# Study guide: a nanobody against a bacterial methyltransferase domain

The target is a methyltransferase domain-containing protein from the Bacteroidota/Chlorobiota group. The binder is a nanobody, which makes contact mainly through three loops, CDR1, CDR2 and CDR3. Every structure and every binding outcome here is a computer prediction, not a laboratory measurement.

Target sequence: MPSALRKWAYAHSGPLLKPASLFAWFFYSRFSDKIRLIIGSGDTLYKGWFPTDIKTLDLTNKKDFRRYFKKRKIDLVLIEHVLEHLEIADIEMMAQNIKEFANPNINIRVAVPDGFHADQAYIDHVRPGGTGPAADEHKHLFNYRSLSEIFVKFGYGFNLIEYWDEDRNFHSTYKNDDEKGHIKRCFLNHRKNKDGKPNYTSLIIDFYLTQP

Starting binder sequence: QVQLVESGGGLVQAGDSLRLSCAASGRTLDNFQVAWFRQAPGKEREFVAAIVIPLKKTYYADSVRGRFTISKDNAKNTVNLRMNSLKSEDTAIYYCAASERISPLLVAPLRAYDYWGQGTQVTVSS

Structure prediction before any mutation:
Amino acid sequence: MPSALRKWAYAHSGPLLKPASLFAWFFYSRFSDKIRLIIGSGDTLYKGWFPTDIKTLDLTNKKDFRRYFKKRKIDLVLIEHVLEHLEIADIEMMAQNIKEFANPNINIRVAVPDGFHADQAYIDHVRPGGTGPAADEHKHLFNYRSLSEIFVKFGYGFNLIEYWDEDRNFHSTYKNDDEKGHIKRCFLNHRKNKDGKPNYTSLIIDFYLTQP
Amino acid sequence: QVQLVESGGGLVQAGDSLRLSCAASGRTLDNFQVAWFRQAPGKEREFVAAIVIPLKKTYYADSVRGRFTISKDNAKNTVNLRMNSLKSEDTAIYYCAASERISPLLVAPLRAYDYWGQGTQVTVSS
Repeated sequence: MPSALRKWAYAHSGPLLKPASLFAWFFYSRFSDKIRLIIGSGDTLYKGWFPTDIKTLDLTNKKDFRRYFKKRKIDLVLIEHVLEHLEIADIEMMAQNIKEFANPNINIRVAVPDGFHADQAYIDHVRPGGTGPAADEHKHLFNYRSLSEIFVKFGYGFNLIEYWDEDRNFHSTYKNDDEKGHIKRCFLNHRKNKDGKPNYTSLIIDFYLTQP
Repeated sequence: QVQLVESGGGLVQAGDSLRLSCAASGRTLDNFQVAWFRQAPGKEREFVAAIVIPLKKTYYADSVRGRFTISKDNAKNTVNLRMNSLKSEDTAIYYCAASERISPLLVAPLRAYDYWGQGTQVTVSS
């Protein structure tokens, strides 16, 4: 099937997907001990995590947030390789909407391509207009400063989990099974890193609300 | 698990300079925010200075701005506080505090810090 036809069909499927998602949400929210969201989940399903997509929960639409989070606030958010596709203004609206509907102990785990990665081949693959898959749809190549500053503007604190610094040194404390969200595309889990070198990494930052 | 040990305190004359060091063990401070607090006899522990290490941003209490400098020693796992033009009101026990939970808009509250040293005495005479 031509990709243009698939894109058209997806764009017009929204009226059917949102009611189904809200129906699944009714049961998820009633029986889950914590509200754990996957933003832009695609085919990703993790036990105990509720999948969302722009067709079901639009990150810029506060009405969507009110529909889902009327009775239960958000505890955990996982956003893997989504934000580099969004306009900065939309990321800012998402950060504000999540904050309004968050429990005080919320953790938001974000993973994106890392613009400070030392390997030029990596950069050429992931940069806007680069040679990698979906790179022609990337709007940004973030680093730990540029990504963190977006959320800090709205009162978030952060914890750097995996990143390259300004001197191009690599840092990672990421662990599987820390209950804050599984990242597939990171130093620990990526198949390109079997030699123990950070051939593929993500910028991984955990954001949280600073308590008054 | 981070352990912090302060050093460099002592007795000095007003106008002198002094350098405090905070040595960390257990983990590197590369993704931490680190602060100095001080407590004079009979007073509450108060904020002196902070460094948000990954952002290379520094913060100072008004009472020390322009006289004190906080910095990270890149070769060592230490944070230093260089104190110039010392005054008798700078007399206090100085504490190092750290957290990997970075809060660039909230560096001064005691509750922002998870790890604390035992302190080093600074006494500034006449």

The site on the target combines a helix (Y144 to V152), neighboring strands (including F158, L160 and Y208) and nearby loops (including K180 and T210 to P212). It offers greasy and aromatic surface, exposed backbone and scattered charges. Each variant below is compared with the current lead, which at first is the starting design.

## 1. L55E with I102M

Assume L55E and I102M are introduced together. Is binding to the target predicted to drop?

Prediction: yes, and by a large margin; the lead stays as it is. In the lead, binder L55 (CDR2) packs against target F158. Binder I102 (CDR3) also packs there, and its backbone hydrogen-bonds with F158 and Y208. The variant has no reliable modelled placement, so its new contacts can't be read. A likely factor is E55's charge, which suits greasy F158 poorly, but the two substitutions aren't separated.

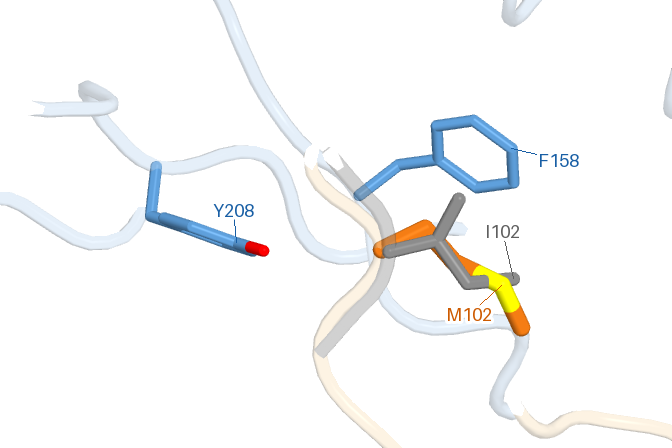
Close-up of I102M near target residues F158 and Y208, with the old side chain in gray, the new one in orange and the target in blue. Here and below, any dashes link polar atoms that lie close in one sampled model; some don't hold up in repeat predictions, and the text doesn't count them.

## 2. P54L with L55Y

Tell me whether P54L plus L55Y, both in CDR2, affects how the binder binds the target.

Prediction: it doesn't appear to; binding stays about level, and the lead is kept. L54 still packs on Y144 and L160 and adds F158, but loses P54's backbone hydrogen bond to Y144. Y55 keeps F158, adds R145 and E149, and hydrogen-bonds to S148. Elsewhere, N31 loses a hydrogen bond and K56 its salt bridge with E166. Gains and losses plausibly offset each other.

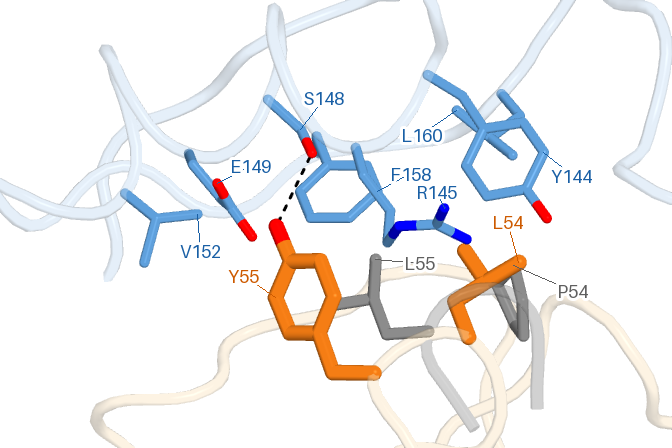
Close-up of P54L and L55Y beside target residues Y144, R145, S148, E149, V152, F158 and L160.

## 3. E100R with L105Y

I need a binder at least as good as the current lead. Does the variant with E100R and L105Y, both in CDR3, clear that bar?

Prediction: no, it falls short, and the lead stands. E100 has only faint contact with F158 and N159, while R100 hydrogen-bonds to N159 and T173. L105 packs on V152; Y105 keeps that, adds G155 and hydrogen-bonds to V152's backbone. On paper these are gains, so the contacts don't explain the weaker predicted binding.

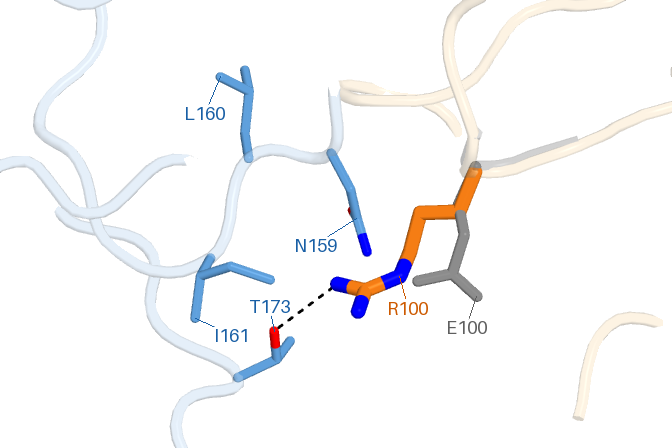
Close-up of E100R beside target residues N159, L160, I161 and T173.

## 4. L55G with R101S

With respect to the target, does the variant carrying L55G and R101S bind more tightly than the current lead?

Prediction: no; binding is far weaker, and the lead is unchanged. L55 packs on F158. R101 (CDR3) packs on Y208 and hydrogen-bonds to it through its backbone, despite sitting near like-charged K180. The variant settles into no dependable pose. Glycine has no side chain to cover F158, which probably hurts, though R101S may share the blame.

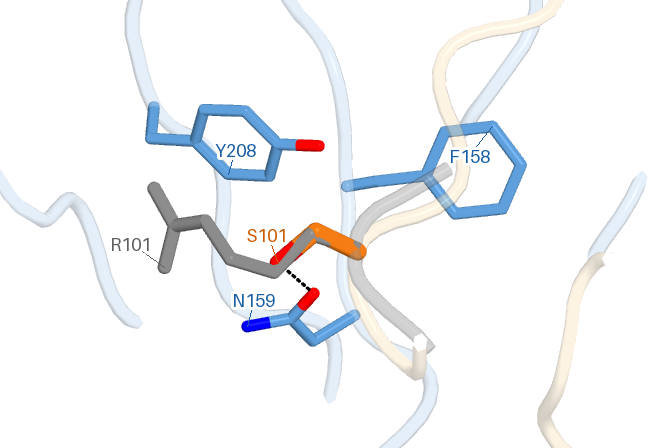
Close-up of R101S beside target residues F158, N159 and Y208.

## 5. F32Y

Assume F32Y is introduced in CDR1. Does predicted binding fall?

Prediction: no, it stays about level, and the lead is retained. Neither F32 nor Y32 makes a lasting contact with the target. The substitution adds one polar hydroxyl to an aromatic ring away from the interface, which probably explains why little changes.

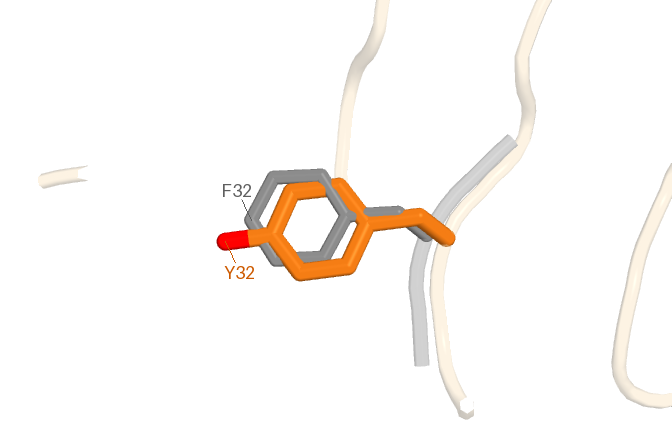
Close-up of F32Y, with no target residue close enough to be drawn.

## 6. R101Y with I102W

Tell me whether R101Y and I102W, neighbors in CDR3, together affect how the binder binds the target.

Prediction: they seem to; binding weakens greatly, and the lead holds. R101 packs on Y208, while I102 packs on F158 and joins its backbone there. No trustworthy pose emerges for the variant. Tryptophan is much larger than isoleucine and may not fit, but R101Y changes at the same time, so the cause stays open.

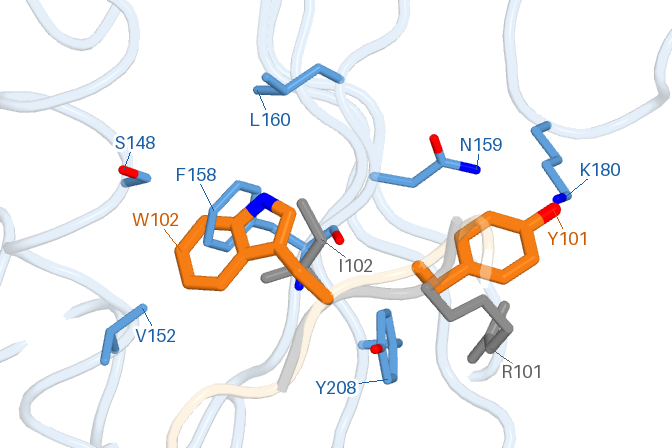
Close-up of R101Y and I102W laid onto the earlier design's pose, near target residues S148, V152, F158, N159, L160, K180 and Y208.

## 7. L55K

I need a binder that at least equals the current lead. Does the L55K variant manage it?

Prediction: no, it falls far short, and the lead remains. L55 packs on F158, and the model can't place the lysine variant with confidence. This is a lone substitution, so the predicted loss belongs to it. The likely reason is that lysine swaps a greasy contact for a positive charge, with R145 also nearby.

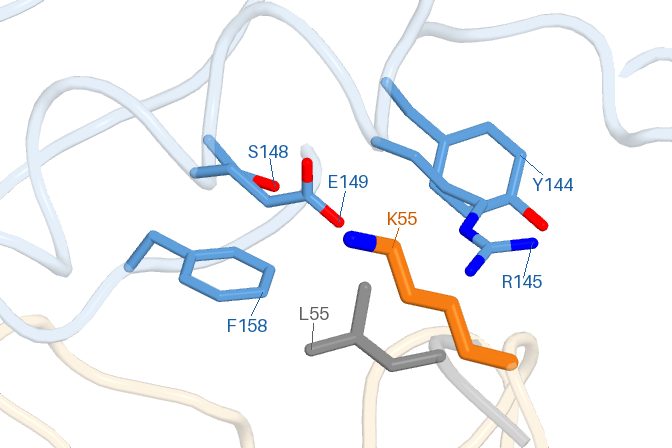
Close-up of L55K laid onto the earlier design's pose, near target residues Y144, R145, S148, E149 and F158.

## 8. D30N with P109R

With respect to the target, does the variant with D30N (CDR1) and P109R (CDR3) bind more tightly than the current lead?

Prediction: yes, it binds more tightly, so both substitutions carry forward into a new lead. D30 lies at the edge of Y163 and H171; N30 stays there, now also near D165. R109 only grazes P212, where P109 has no steady contact. P54 gains packing on F158, while N31 loses its hydrogen bond to L160's backbone. Removing a negative charge near D165 may help, but the pair isn't separated.

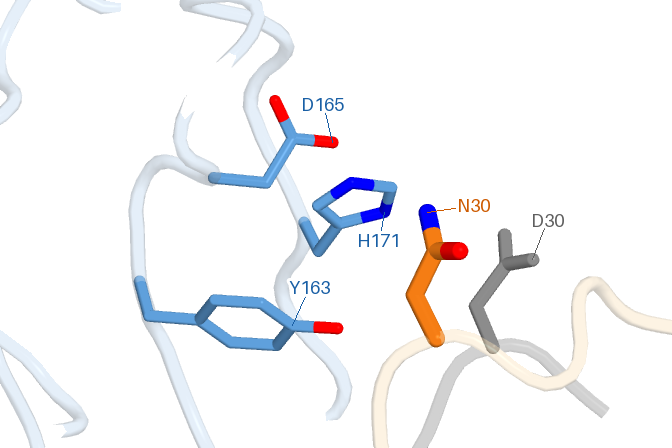
Close-up of D30N beside target residues Y163, D165 and H171.

## 9. P54F with I102R

Assume P54F and I102R are added to the new lead. Is binding predicted to drop?

Prediction: yes, sharply, and the lead is kept. P54 packs on Y144, F158 and L160, with a backbone hydrogen bond to R145. I102 packs on F158 and bonds through its backbone to F158 and Y208. The variant's pose is too uncertain to interpret. A charged arginine is a poor match for greasy F158, a plausible cause, though P54F may contribute.

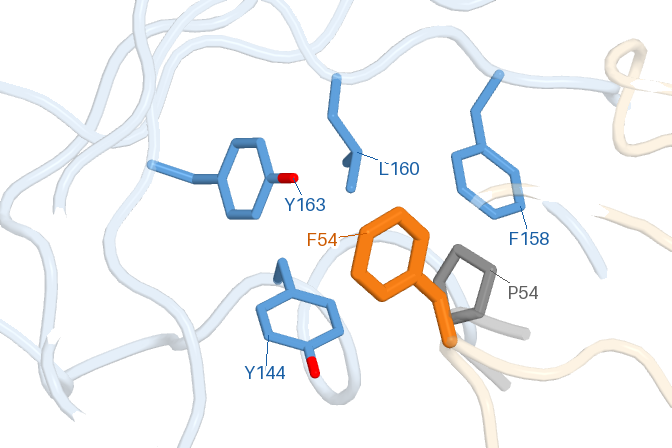
Close-up of P54F beside target residues Y144, F158, L160 and Y163.

## 10. L55Y with L106A

Tell me whether L55Y (CDR2) combined with L106A (CDR3) affects how the binder binds the target.

Prediction: it doesn't appear to; binding is about level, and the lead stays. L55 packs on V152 and F158. Y55 keeps F158, gains R145 and hydrogen-bonds to S148. L106 packs on T210, Q211 and P212, all of which the small A106 gives up. Tyrosine's new contacts may offset that loss.

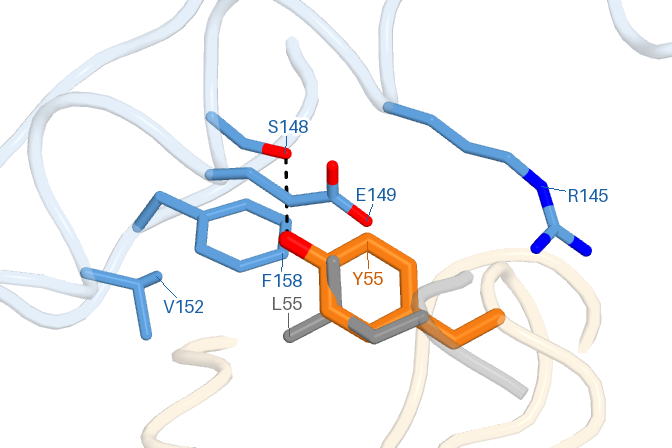
Close-up of L55Y beside target residues R145, S148, E149, V152 and F158.

## 11. T28V with N30E

I need a binder no worse than the current lead. Does the variant with T28V and N30E, both in CDR1, clear that bar?

Prediction: no, it falls short, and the lead stands. T28 loses its faint contact with H171 on becoming valine. E30 gains a hydrogen bond to H171 but brings a negative charge close to D165. That repulsion may outweigh the gain, though T28V can't be ruled out.

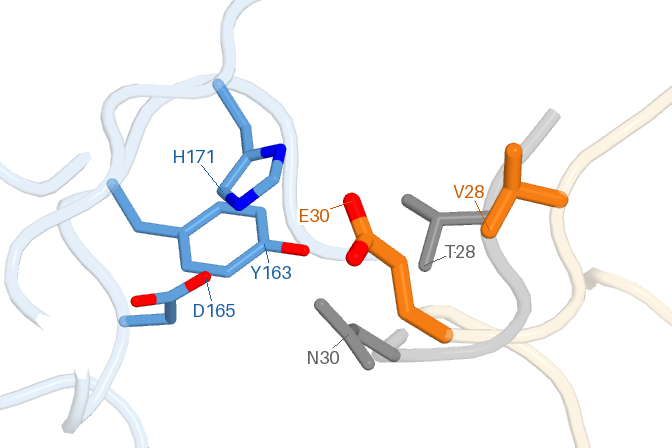
Close-up of T28V and N30E beside target residues Y163, D165 and H171.

## 12. P54L with L106F

With respect to the target, does the variant with P54L and L106F bind more tightly than the current lead?

Prediction: no; binding is weaker, and the lead is unchanged. L54 keeps Y144, F158 and the backbone bond to R145 but loses L160. F106 keeps T210 and Q211 but loses P212. N31 also loses L160, and K56 its contacts with R145 and E166. This broad loss of contact fits the decline, without showing which substitution drives it.

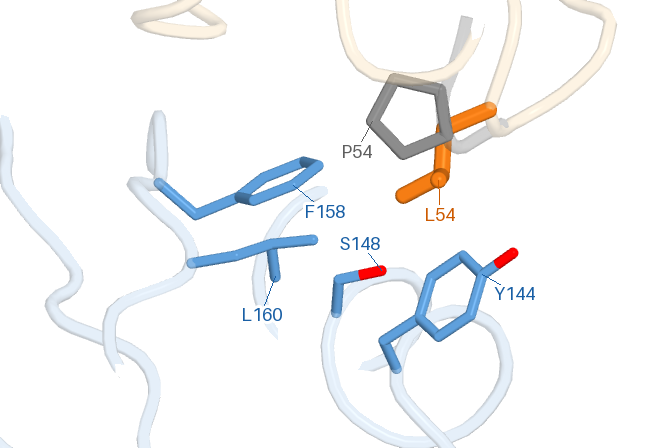
Close-up of P54L beside target residues Y144, S148, F158 and L160.

## 13. N31P

Assume N31P is introduced in CDR1. Is binding predicted to suffer?

Prediction: no, it's predicted to improve, and N31P joins D30N and P109R in the lead. N31 packs on L160 and Y163, and P31 packs on the same two residues. With no side-chain hydrogen bond to lose in this lead, the less polar proline may simply suit that greasy surface better.

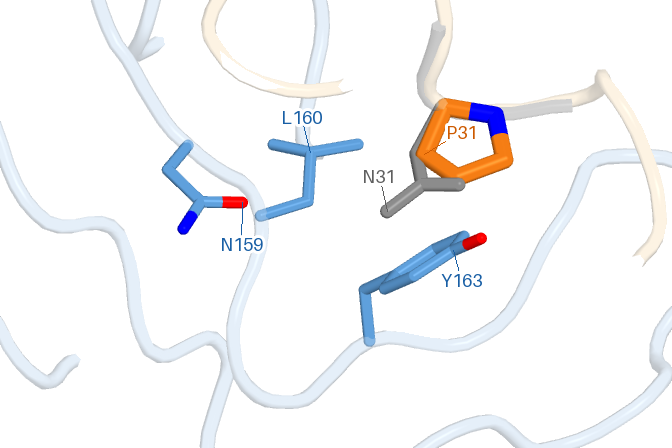
Close-up of N31P beside target residues N159, L160 and Y163.

## 14. R111F

Tell me whether R111F, in CDR3, affects how the binder binds the target.

Prediction: it doesn't appear to; binding is about level, and the lead stays. R111 hydrogen-bonds to the backbone of Q211 and P212, whereas F111 only brushes Q211. R101 shifts away from Y208 and hydrogen-bonds with Q211 and P212 instead, which may make up for the loss.

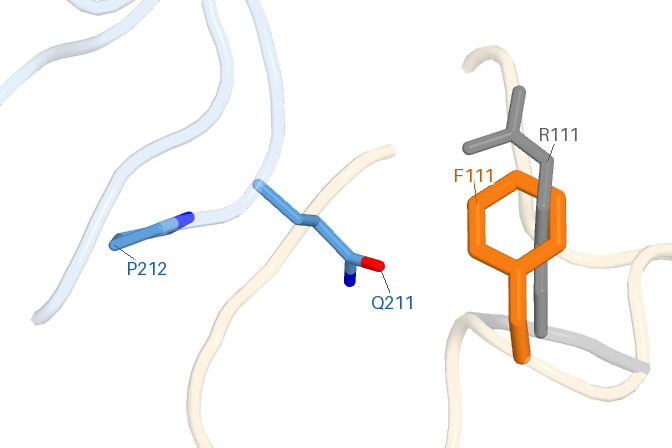
Close-up of R111F beside target residues Q211 and P212.

## 15. R101V

I need a binder that matches or beats the current lead. Does the R101V variant do so?

Prediction: no, it falls far short, and the lead is kept. R101 packs on Y208 with its positive charge near K180. V101 still packs on Y208 and removes the like charge, so the contacts don't explain so large a loss.

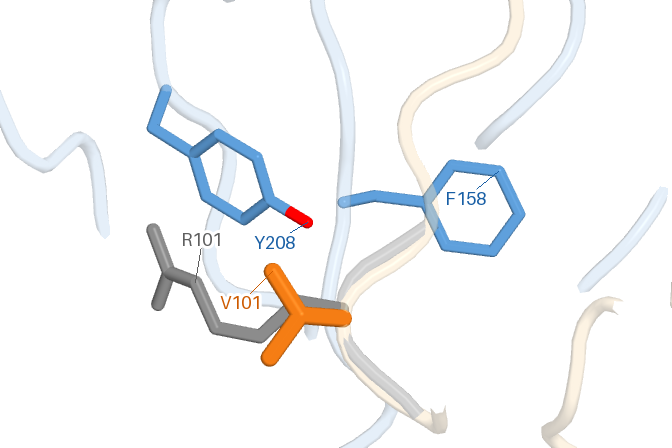
Close-up of R101V beside target residues F158 and Y208.

## The final design

The overall best is the lead carrying D30N, N31P and P109R, predicted to bind far better than the starting design.

Final binder sequence: QVQLVESGGGLVQAGDSLRLSCAASGRTLNPFQVAWFRQAPGKEREFVAAIVIPLKKTYYADSVRGRFTISKDNAKNTVNLRMNSLKSEDTAIYYCAASERISPLLVARLRAYDYWGQGTQVTVSS

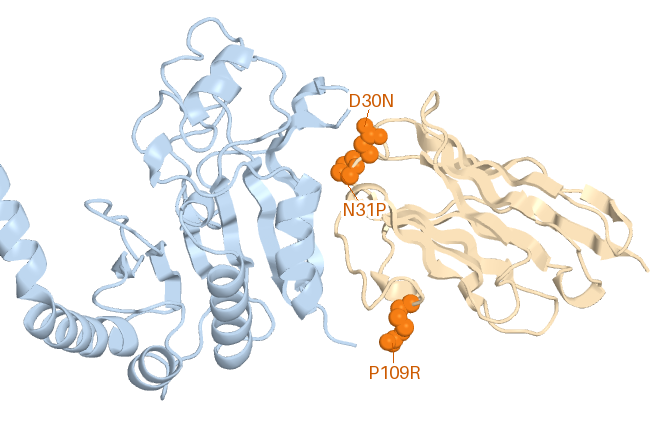
The whole final complex, with the target in pale blue, the binder in pale orange and the side chains that differ from the start as orange spheres.

## What this target wants from a binder

The predictions favor a greasy center around F158. Position 55 should be leucine or tyrosine; glutamate, glycine and lysine all fare far worse there, though only lysine is tested alone. Isoleucine at 102 is best kept: methionine, tryptophan and arginine all accompany large losses, always with a partner substitution. P54 is a sound default, since leucine gives mixed results in pairs.

R101 also looks worth keeping. Valine alone is costly, for reasons the contacts don't show. At the CDR1 edge, proline at 31 suits L160 and Y163, and the paired results lean toward a neutral residue at 30, near D165. Positions 32 and 111 tolerate the single changes tried, and 106 may tolerate alanine.

Above all, avoid placing charge against F158, and don't assume that more contacts mean tighter predicted binding.